The target is a bacterial acyl-CoA thioesterase.

Target sequence: MTEHAEFVVEIPFHDIDLMRVVWHGHYYKYFELARTELFRRHHLDIDQMKELGLMFPVIESHCRYVSSLKYGETAVIRARMVEVEYRLKVTYQVFEATTERRVAKGYTIQVAVNAETGEMHMATPPVIRDLFEA

Starting binder: EKEAERSIRFSGLPEANEKNLPLWKLEIDGKKFKPVSASVEDGKFIVTFVSEDGTLKATVNLPPEFSIEVEPQ

Predicted starting complex, target first:
Amino acid sequence: MTEHAEFVVEIPFHDIDLMRVVWHGHYYKYFELARTELFRRHHLDIDQMKELGLMFPVIESHCRYVSSLKYGETAVIRARMVEVEYRLKVTYQVFEATTERRVAKGYTIQVAVNAETGEMHMATPPVIRDLFEA
Amino acid sequence: EKEAERSIRFSGLPEANEKNLPLWKLEIDGKKFKPVSASVEDGKFIVTFVSEDGTLKATVNLPPEFSIEVEPQ
């Protein structure tokens, strides 16, 4: 049973420019929005992170672009948690809302860090891991 | 070749500093970047990369938000 969260983005004019690499970078912002919704569904929002004294920096990411999005199109970003034991790995699929054309796919890997000491946890704290396990 | 042109791949560490800077990697559309500096600004870790051919500069911002911005130089 795959759990996922979706976030819908209407492509703003400012996200589309002549520099393709900068445009590619906007997908990571879209990934973050969908991941935030996924985390909220599992009761891990910013207040919970602060209460637990944890941060979750991204330590790896990849995005592959299959087709372009144009002004006026709407992106749907689907995020799924696929690993929680040692790191938090989230996969993403991006498609155009009307045609369901695949636009991009990728993943991020985050690690739990003690917010006070900066120390990286070797494994995801159980209190966090339990939030995502069914 | 053509397939690699449409991707971004990044790896790094929970924080950025001068000593761990060589461990950071960034590749955009098949073009490799090397890290050249790390700083902390407004509580964010910022790592600056330059493409190996010297024509592009990339700025990677880390928690609480993650973003990559690229510009010519």
């Amino acid at each position: 049973m795959t759990e996922h969260a979706e976030f819908v983005v209407e492509i703003p004019f400012h996200d589309i420019d002549l520099m393709r690499v900068v445009w590619h970078g906007h997908y990571y912002k879209y990934f973050e929005l969908a991941r935030t919704e996924l985390f909220r569904r599992h009761h891990l929002d910013i207040d919970q992170m602060k209460e637990l004294g944890l941060m979750f920096p991204v330590i790896e990411s990849h995005c592959r672009y299959v087709s372009s999005l144009k002004y006026g199109e709407t992106a749907v970003i689907r995020a799924r948690m696929v690993e929680v034991e040692y790191r938090l790995k989230v996969t993403y699929q991006v498609f155009e809302a009307t045609t369901e054309r695949r636009v991009a796919k990728g993943y991020t890997i985050q690690v739990a860090v003690n917010a006070e000491t900066g120390e990286m946890h070797m494994a995801t704290p159980p209190v966090i891991r339990d939030l995502f396990e069914a | 070749e053509k397939e690699a042109e449409r991707s971004i791949r990044f790896s790094g560490l929970p924080e950025a500093n001068e000593k761990n800077l060589p461990l950071w990697k960034l590749e955009i559309d098949g073009k490799k970047f090397k890290p050249v500096s790390a700083s902390v600004e407004d509580g964010k870790f910022i790592v600056t990369f330059v493409s190996e051919d010297g024509t592009l500069k990339a700025t990677v911002n880390l928690p609480p938000e993650f973003s990559i911005e690229v510009e010519p130089q």

All structures and binding outcomes here are computed predictions, and none has been measured in an assay.

Assuming the binder acquires Arg6→Lys/Ile28→Leu, its complex with the target is predicted to be less stable. Binder Arg6, on the first strand, hydrogen-bonds to target His24 and lies against target Tyr65, pairing with its backbone. Binder Ile28, on the second strand, touches target Val21. Both substitutions are conservative, yet the mutant has no reliable placement, and neither can be blamed alone. The starting design remains the running best.

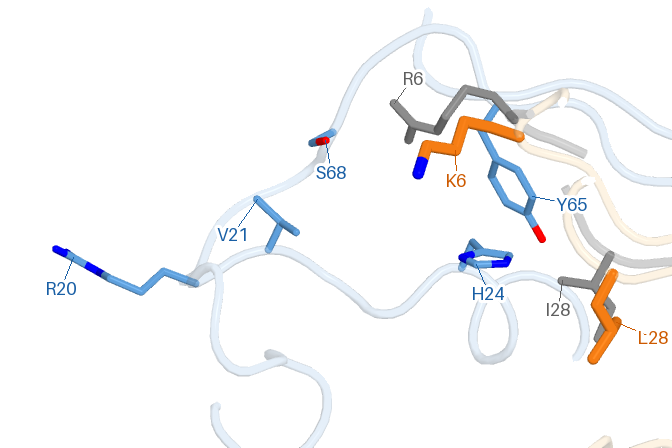
Arg6→Lys/Ile28→Leu near target Val21, His24 and Tyr65, with old side chains gray, new ones orange and target residues blue. Here and below, any dashes link polar atoms that lie close in one sampled model; the description keeps to bonds found in a majority of the models.

For Ile8→Arg/Phe10→His/Leu13→Phe/Pro63→Arg, the predicted binding outlook is negative. Binder Ile8 nestles among target His24, Tyr28 and Tyr65, while its backbone and that of binder Phe10 pair with target Cys63 and Ser61. Binder Leu13 grazes target Ile59, and binder Pro63 rests on target Met55 and Pro57. The mutant's position is uncertain; putting charges at two nonpolar contacts is a plausible cause.

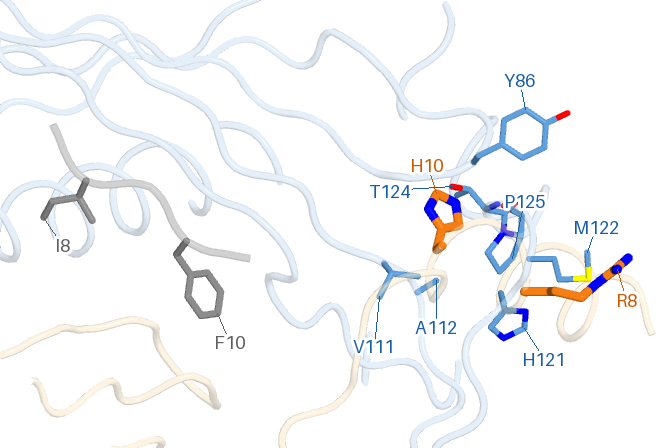
Ile8→Arg and Phe10→His, with the mutant laid onto the earlier pose and target Tyr86, Val111 and Met122 among the residues drawn.

The predicted effect of Ile8→Thr on binding, judged against the running best, is a reduction. Threonine keeps isoleucine's branched shape but is shorter and carries a hydroxyl. No dependable pose emerges, which suggests that the aromatic cluster of target His24, Tyr28 and Tyr65 needs the fuller nonpolar side chain.

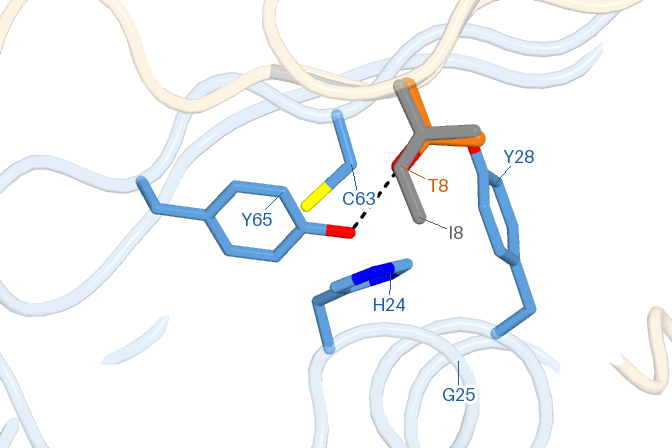
Ile8→Thr beside target His24, Tyr28, Cys63 and Tyr65.

Applied to the running best, Arg9→Pro/Ile68→Glu is expected to disfavor binding strongly. Binder Arg9 lies against target His62 and hydrogen-bonds to it, and binder Ile68, on the sixth strand, touches target Tyr28. Proline lacks an amide hydrogen and may distort the pairing strand, while glutamate brings charge to an aromatic contact. Either could explain why the mutant finds no settled position.

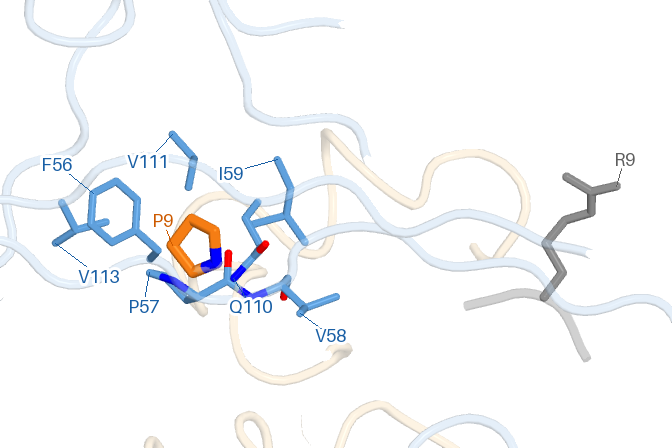
Arg9→Pro, with the mutant laid onto the earlier pose and target Pro57, Val58, Ile59 and Val111 drawn.

For Glu3→Gln/Arg9→Leu/Ser11→Asp/Asp29→Lys, the computed verdict is a large loss. Leucine cannot make the side-chain hydrogen bond from binder Arg9 to target His62. The other three binder residues only brush the target: Glu3 at Arg64, Ser11 at Ile59 and Glu60, and Asp29 at His24. The new aspartate might be repelled by target Glu60, but no credible pose is available to confirm this.

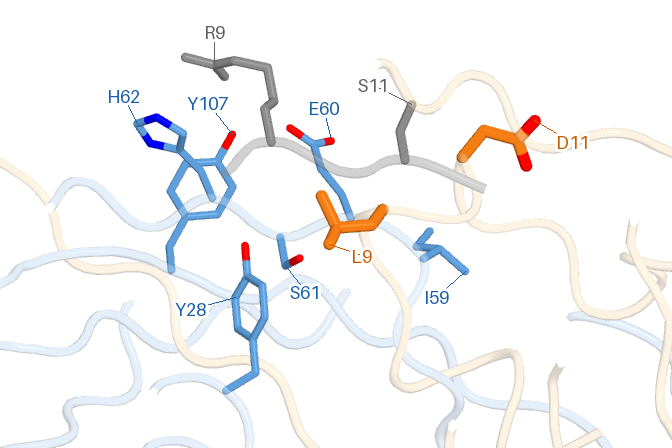
Arg9→Leu and Ser11→Asp, with the mutant laid onto the earlier pose, near target Ile59, Glu60 and His62.

Think of Phe66→Met as a predicted downgrade to binding. Binder Phe66 reaches from a loop to target Tyr28, Val58 and Ser61. Methionine is also hydrophobic, yet the mutant cannot be placed with confidence, so the flat, rigid ring probably matters.

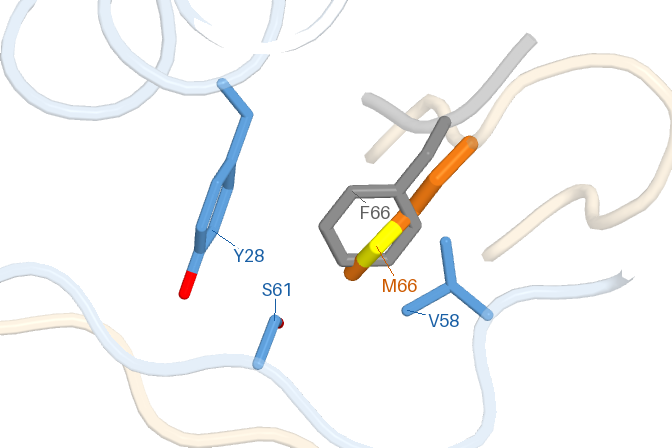
Phe66→Met beside target Tyr28, Val58 and Ser61.

With Ala4→Thr/Phe10→Gln, the modelled complex becomes far less stable. Binder Ala4 has no lasting target contact, whereas binder Phe10 lies against target Glu60 and pairs with the backbone of target Ser61. Glutamine could in principle keep that pairing, so the lost ring is the likelier reason for the unresolved pose, though the two substitutions are not separated.

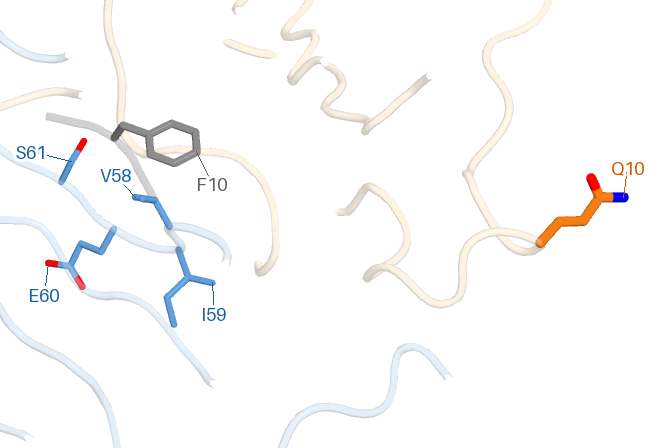
Phe10→Gln, with the mutant laid onto the earlier pose, near target Val58, Ile59, Glu60 and Ser61.

The binding outlook for Ile8→Leu/Pro64→Tyr is likely negative, by prediction. Leucine matches the size of binder Ile8 but branches farther from the backbone, which may fit less well against target His24, Tyr28 and Tyr65. Binder Pro64 only skims target Glu32, but replacing it could also reshape its loop. The mutant has no trustworthy pose to distinguish these explanations.

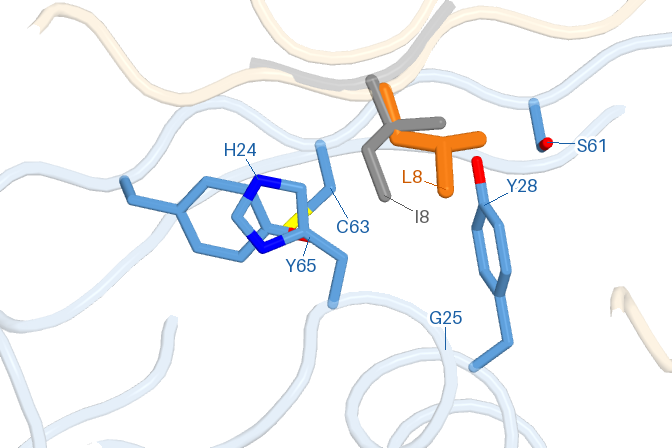
Ile8→Leu among target His24, Tyr28, Cys63 and Tyr65.

The computed effect of Pro63→Ser on binding is an improvement. At the end of the binder's fifth strand, proline touches target Met55 and Pro57, and serine keeps only the Pro57 contact. Nearby, the backbone of binder Phe66 gains a hydrogen bond to target Glu32. Removing proline's constraint may let the loop settle against the target. This mutant becomes the running best.

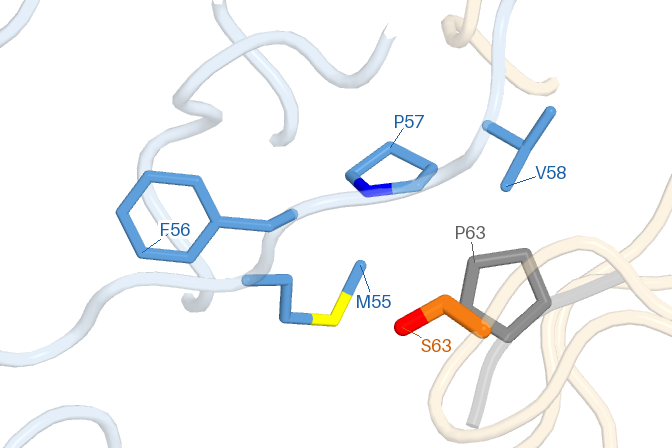
Pro63→Ser beside target Met55, Phe56, Pro57 and Val58.

Applied to the new running best, Leu62→Ile/Glu65→Leu is predicted to disfavor binding. The backbone of binder Leu62 pairs with target Val58, which the isoleucine hardly reaches. Replacing binder Glu65 removes a like charge near target Glu32, but most of that contact goes too, as does the hydrogen bond from binder Phe66 to Glu32. The lost bonds appear to outweigh any relief from repulsion.

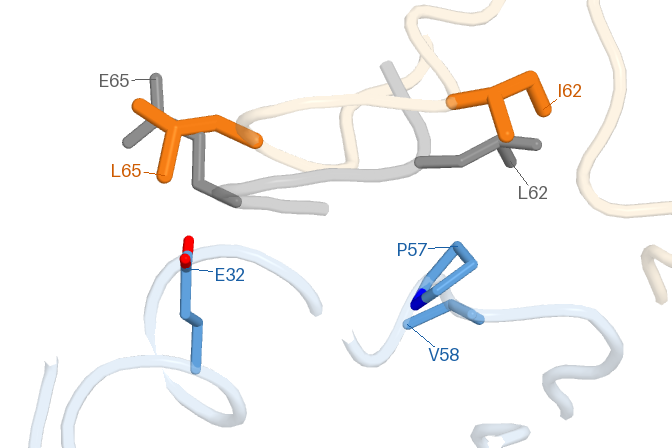
Leu62→Ile/Glu65→Leu near target Glu32, Pro57 and Val58.

For Ala4→Gly/Asn17→Met, the predicted verdict is a gain. Neither binder position, one in a loop and one in the first helix, holds a steady target contact before or after. Elsewhere, binder Phe45 gains contact with target Met55 and Pro57, and binder Leu62 with target Pro57. Binder Ile8 loses a backbone hydrogen bond to target Tyr28, and binder Phe10 leaves target Ile59. The effect seems indirect, and the contacts do not reveal its cause. Both substitutions join the running best.

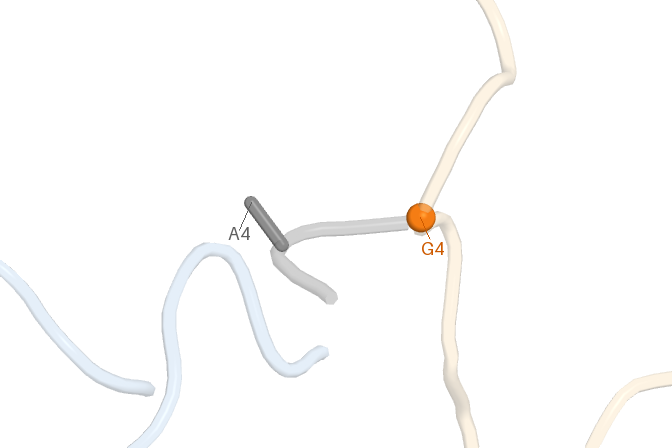
Ala4→Gly, with the old binder laid onto the new pose and no target residue close enough to draw.

Think of Phe10→Gln/Glu15→Ile/Asp29→Trp/Glu65→Asp as a severe downgrade to predicted binding. Binder Phe10 now rests on target Val58, binder Glu15 hydrogen-bonds to the backbone of target Met120, and binder Asp29 hydrogen-bonds to target His24. All three side chains change character, while binder position 65 keeps its negative charge near target Glu32. As with the earlier glutamine at position 10, no convincing pose results, but several losses could contribute.

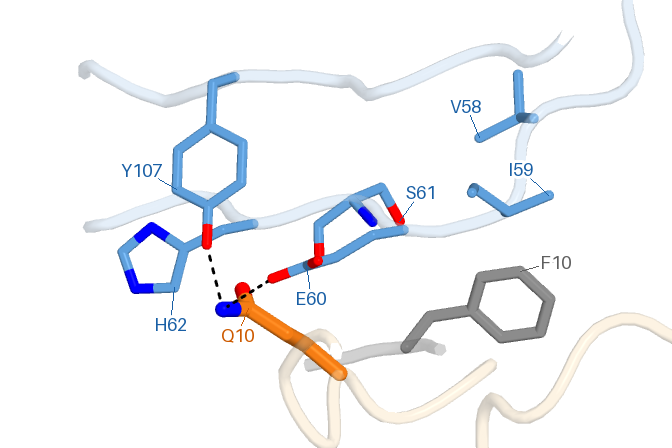
Phe10→Gln near target Val58, Ile59, Glu60 and Ser61.

Assuming the binder acquires Glu15→Gln, the complex is expected to be less stable. Glutamine removes the like charge beside target Glu119, but it merely touches target Met120, without the hydrogen bond to its backbone. Binder Ser7 and Leu13 also lose contact with target Arg64 and Met120, respectively, although binder Ile8 regains its bond to target Tyr28. The carboxylate's hydrogen bond seems worth more than the repulsion costs.

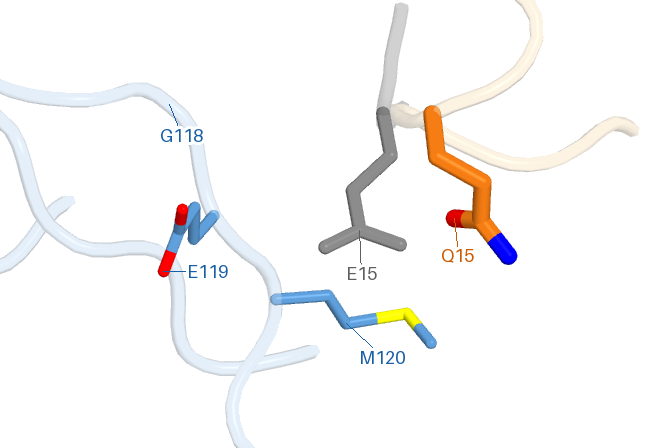
Glu15→Gln beside target Gly118, Glu119 and Met120.

When Leu62→Ile/Glu65→Leu is made in the present running best, the predicted outlook is again negative. This time binder Ile62 keeps the backbone pairing with target Val58 and touches both it and Pro57, while binder Leu65 lies against target Glu32 without repulsion. These contacts look favorable and do not explain the decline.

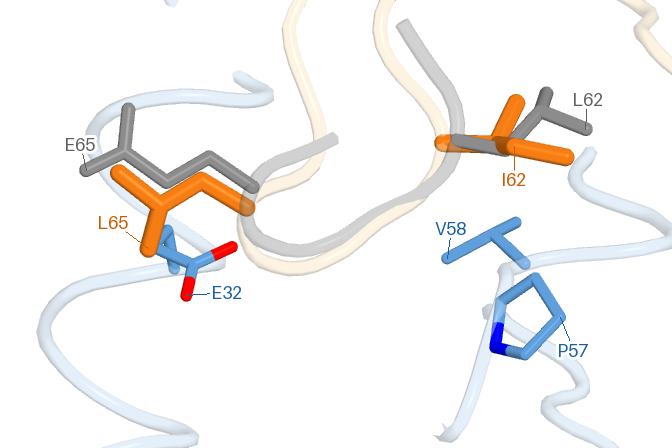
Leu62→Ile/Glu65→Leu beside target Glu32, Pro57 and Val58.

Judged against the running best, the modelled effect of Arg6→Asp/Phe66→Tyr is a steep reduction in binding. Aspartate may be too short to reach target His24 and cover target Tyr65 as binder Arg6 does. Tyrosine keeps the ring of binder Phe66 but adds a hydroxyl that may not fit among target Tyr28, Val58 and Ser61. The pose is indeterminate, and either substitution could be responsible.

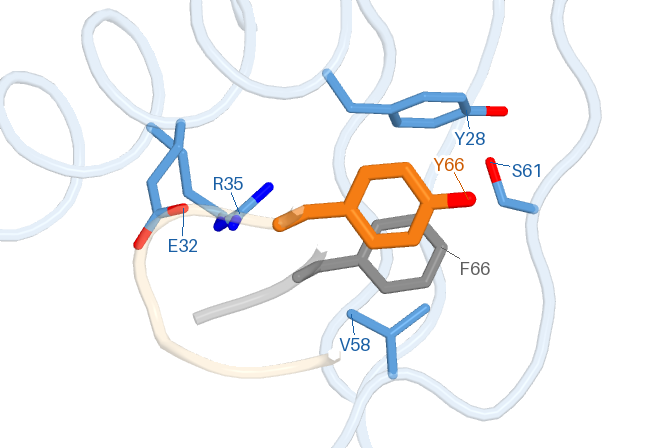
Phe66→Tyr, with the mutant laid onto the earlier pose, near target Tyr28, Glu32, Val58 and Ser61.

Applied to the running best, Ser11→Tyr/Glu15→Leu/Gly43→Glu/Leu62→Trp heavily disfavors computed binding. Three binder residues grow considerably: Ser11 against target Glu60, Gly43 at the fringe of target Met55, and Leu62 against target Pro57. Leucine at binder position 15 also cannot make the hydrogen bond to target Met120. Crowding and that missing bond may together account for the lack of a clear pose.

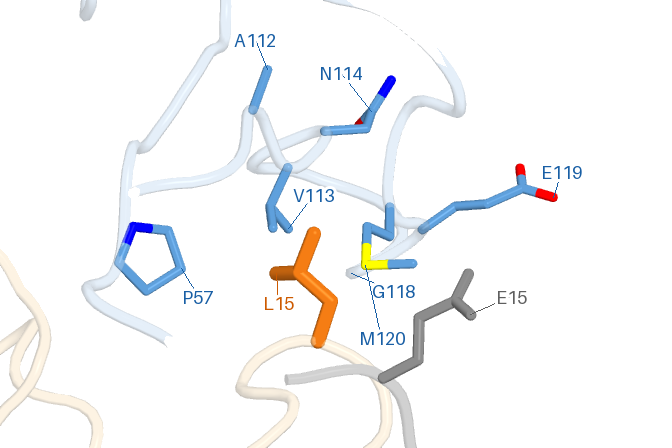
Glu15→Leu, with the mutant laid onto the earlier pose, near target Val113, Glu119 and Met120.

For Phe45→Trp, the predicted verdict is roughly neutral. On the binder's fourth strand, phenylalanine covers target Met55 and Pro57, whereas the larger tryptophan meets target Val113 and Gly118 instead. Binder Leu13 also loses contact with target Met120. One patch is apparently traded for another, and the running best keeps phenylalanine.

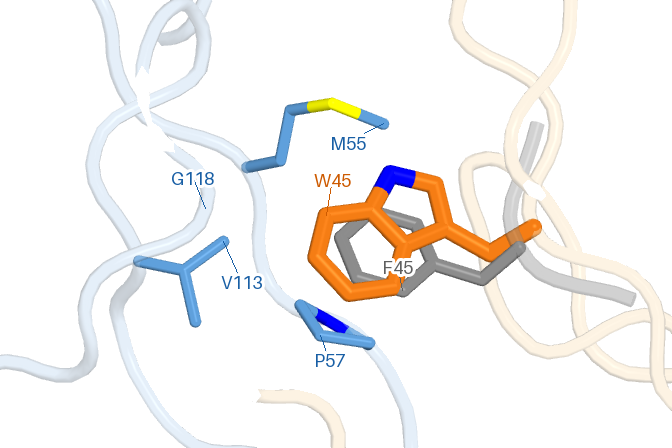
Phe45→Trp among target Met55, Pro57, Val113 and Gly118.

Think of Arg6→Gln/Ala16→Asn/Leu62→Ile/Ile68→Leu as a major upgrade to predicted binding. Binder Gln6 preserves arginine's contacts with target His24 and Tyr65, so these need no positive charge. Binder position 16 still has no steady contact. Binder Ile62 adds side-chain contact with target Val58, and binder position 68 shifts from target Tyr28 to Trp23 and Gly25.

Elsewhere, binder Phe10 gains contact with target Tyr28, and binder Asp29 and the backbone of Ser7 gain hydrogen bonds to target Tyr65. Binder Glu65 no longer sits close to target Glu32, while binder Arg9 loses its hydrogen bond to target His62. A closer fit around the target's aromatic residues may explain the gain, but no single substitution can be credited, and Ile62 also appears in mutants that fare worse. All four are carried into the running best.

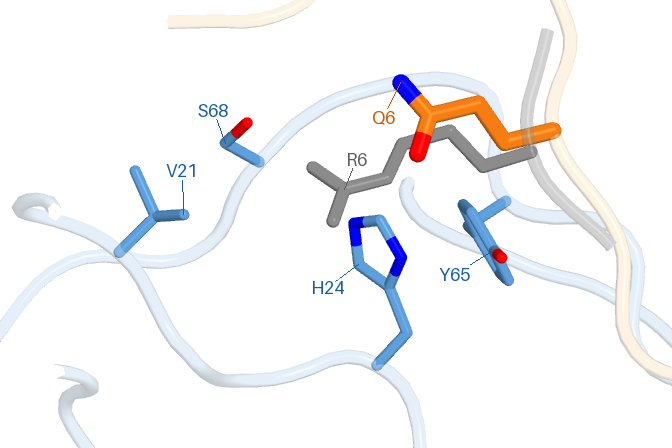
Arg6→Gln beside target Val21, His24, Tyr65 and Ser68.

With Glu5→Leu/Ser11→Ala/Pro14→Ala/Phe66→Asn, the complex is predicted to be much less stable. Binder Glu5 only grazes target Tyr65, and binder Ser11 touches target Glu60. Binder Pro14, however, fits among target Pro57, Ile59, Val111, Val113 and Met120, and binder Phe66 now spans target Tyr28, Glu32, Val58, Ser61 and Thr108. Shrinking these two well-surrounded side chains probably explains why no firm pose remains.

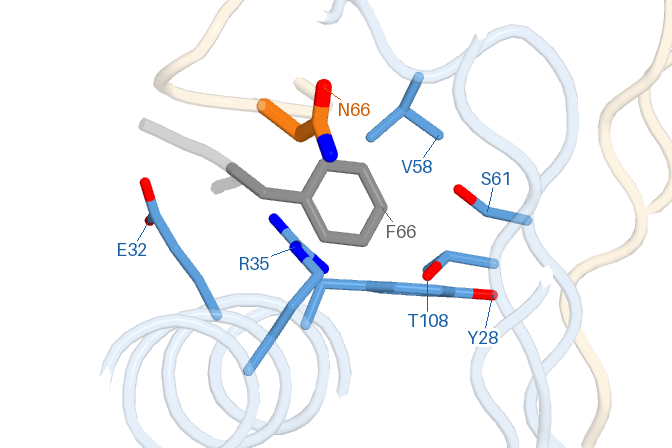
Phe66→Asn among target Tyr28, Glu32, Val58, Ser61 and Thr108.

The best design overall carries Ala4→Gly/Arg6→Gln/Ala16→Asn/Asn17→Met/Leu62→Ile/Pro63→Ser/Ile68→Leu. It is predicted to bind far better than the starting design, with a confidently modelled interface.

Final binder: EKEGEQSIRFSGLPENMEKNLPLWKLEIDGKKFKPVSASVEDGKFIVTFVSEDGTLKATVNISPEFSLEVEPQ

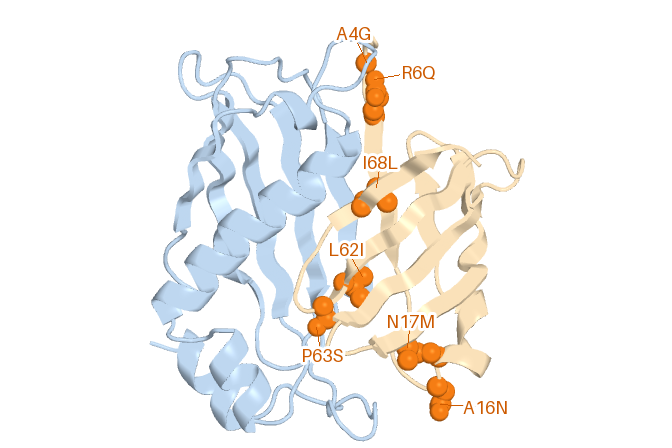
The whole final complex, with the target pale blue, the binder pale orange and side chains that differ from the start as orange spheres.

The predictions favor a binder that pairs along the target's strand, with binder positions 6, 8, 10 and 12 meeting the backbone of target Tyr65, Cys63, Ser61 and Ile59, and binder position 62 pairing with target Val58. Nonpolar shape matters around this frame. Single substitutions support isoleucine at binder position 8, against target His24, Tyr28 and Tyr65, and phenylalanine at position 66, between target Tyr28 and Val58. Combined mutants suggest keeping binder Phe10 and Pro14 too. In the best design, binder Leu68 covers target Trp23 and Gly25, and binder position 45 tolerates either phenylalanine or tryptophan.

Among polar residues, the predictions favor glutamate at binder position 15 for the backbone of target Met120, and serine over proline at position 63. Binder Gln6 and Asp29 supply hydrogen bonds to target His24. The changes to avoid are smaller or more polar side chains at the nonpolar anchors, probably proline within the pairing strand, and removing a like charge at the price of a hydrogen bond.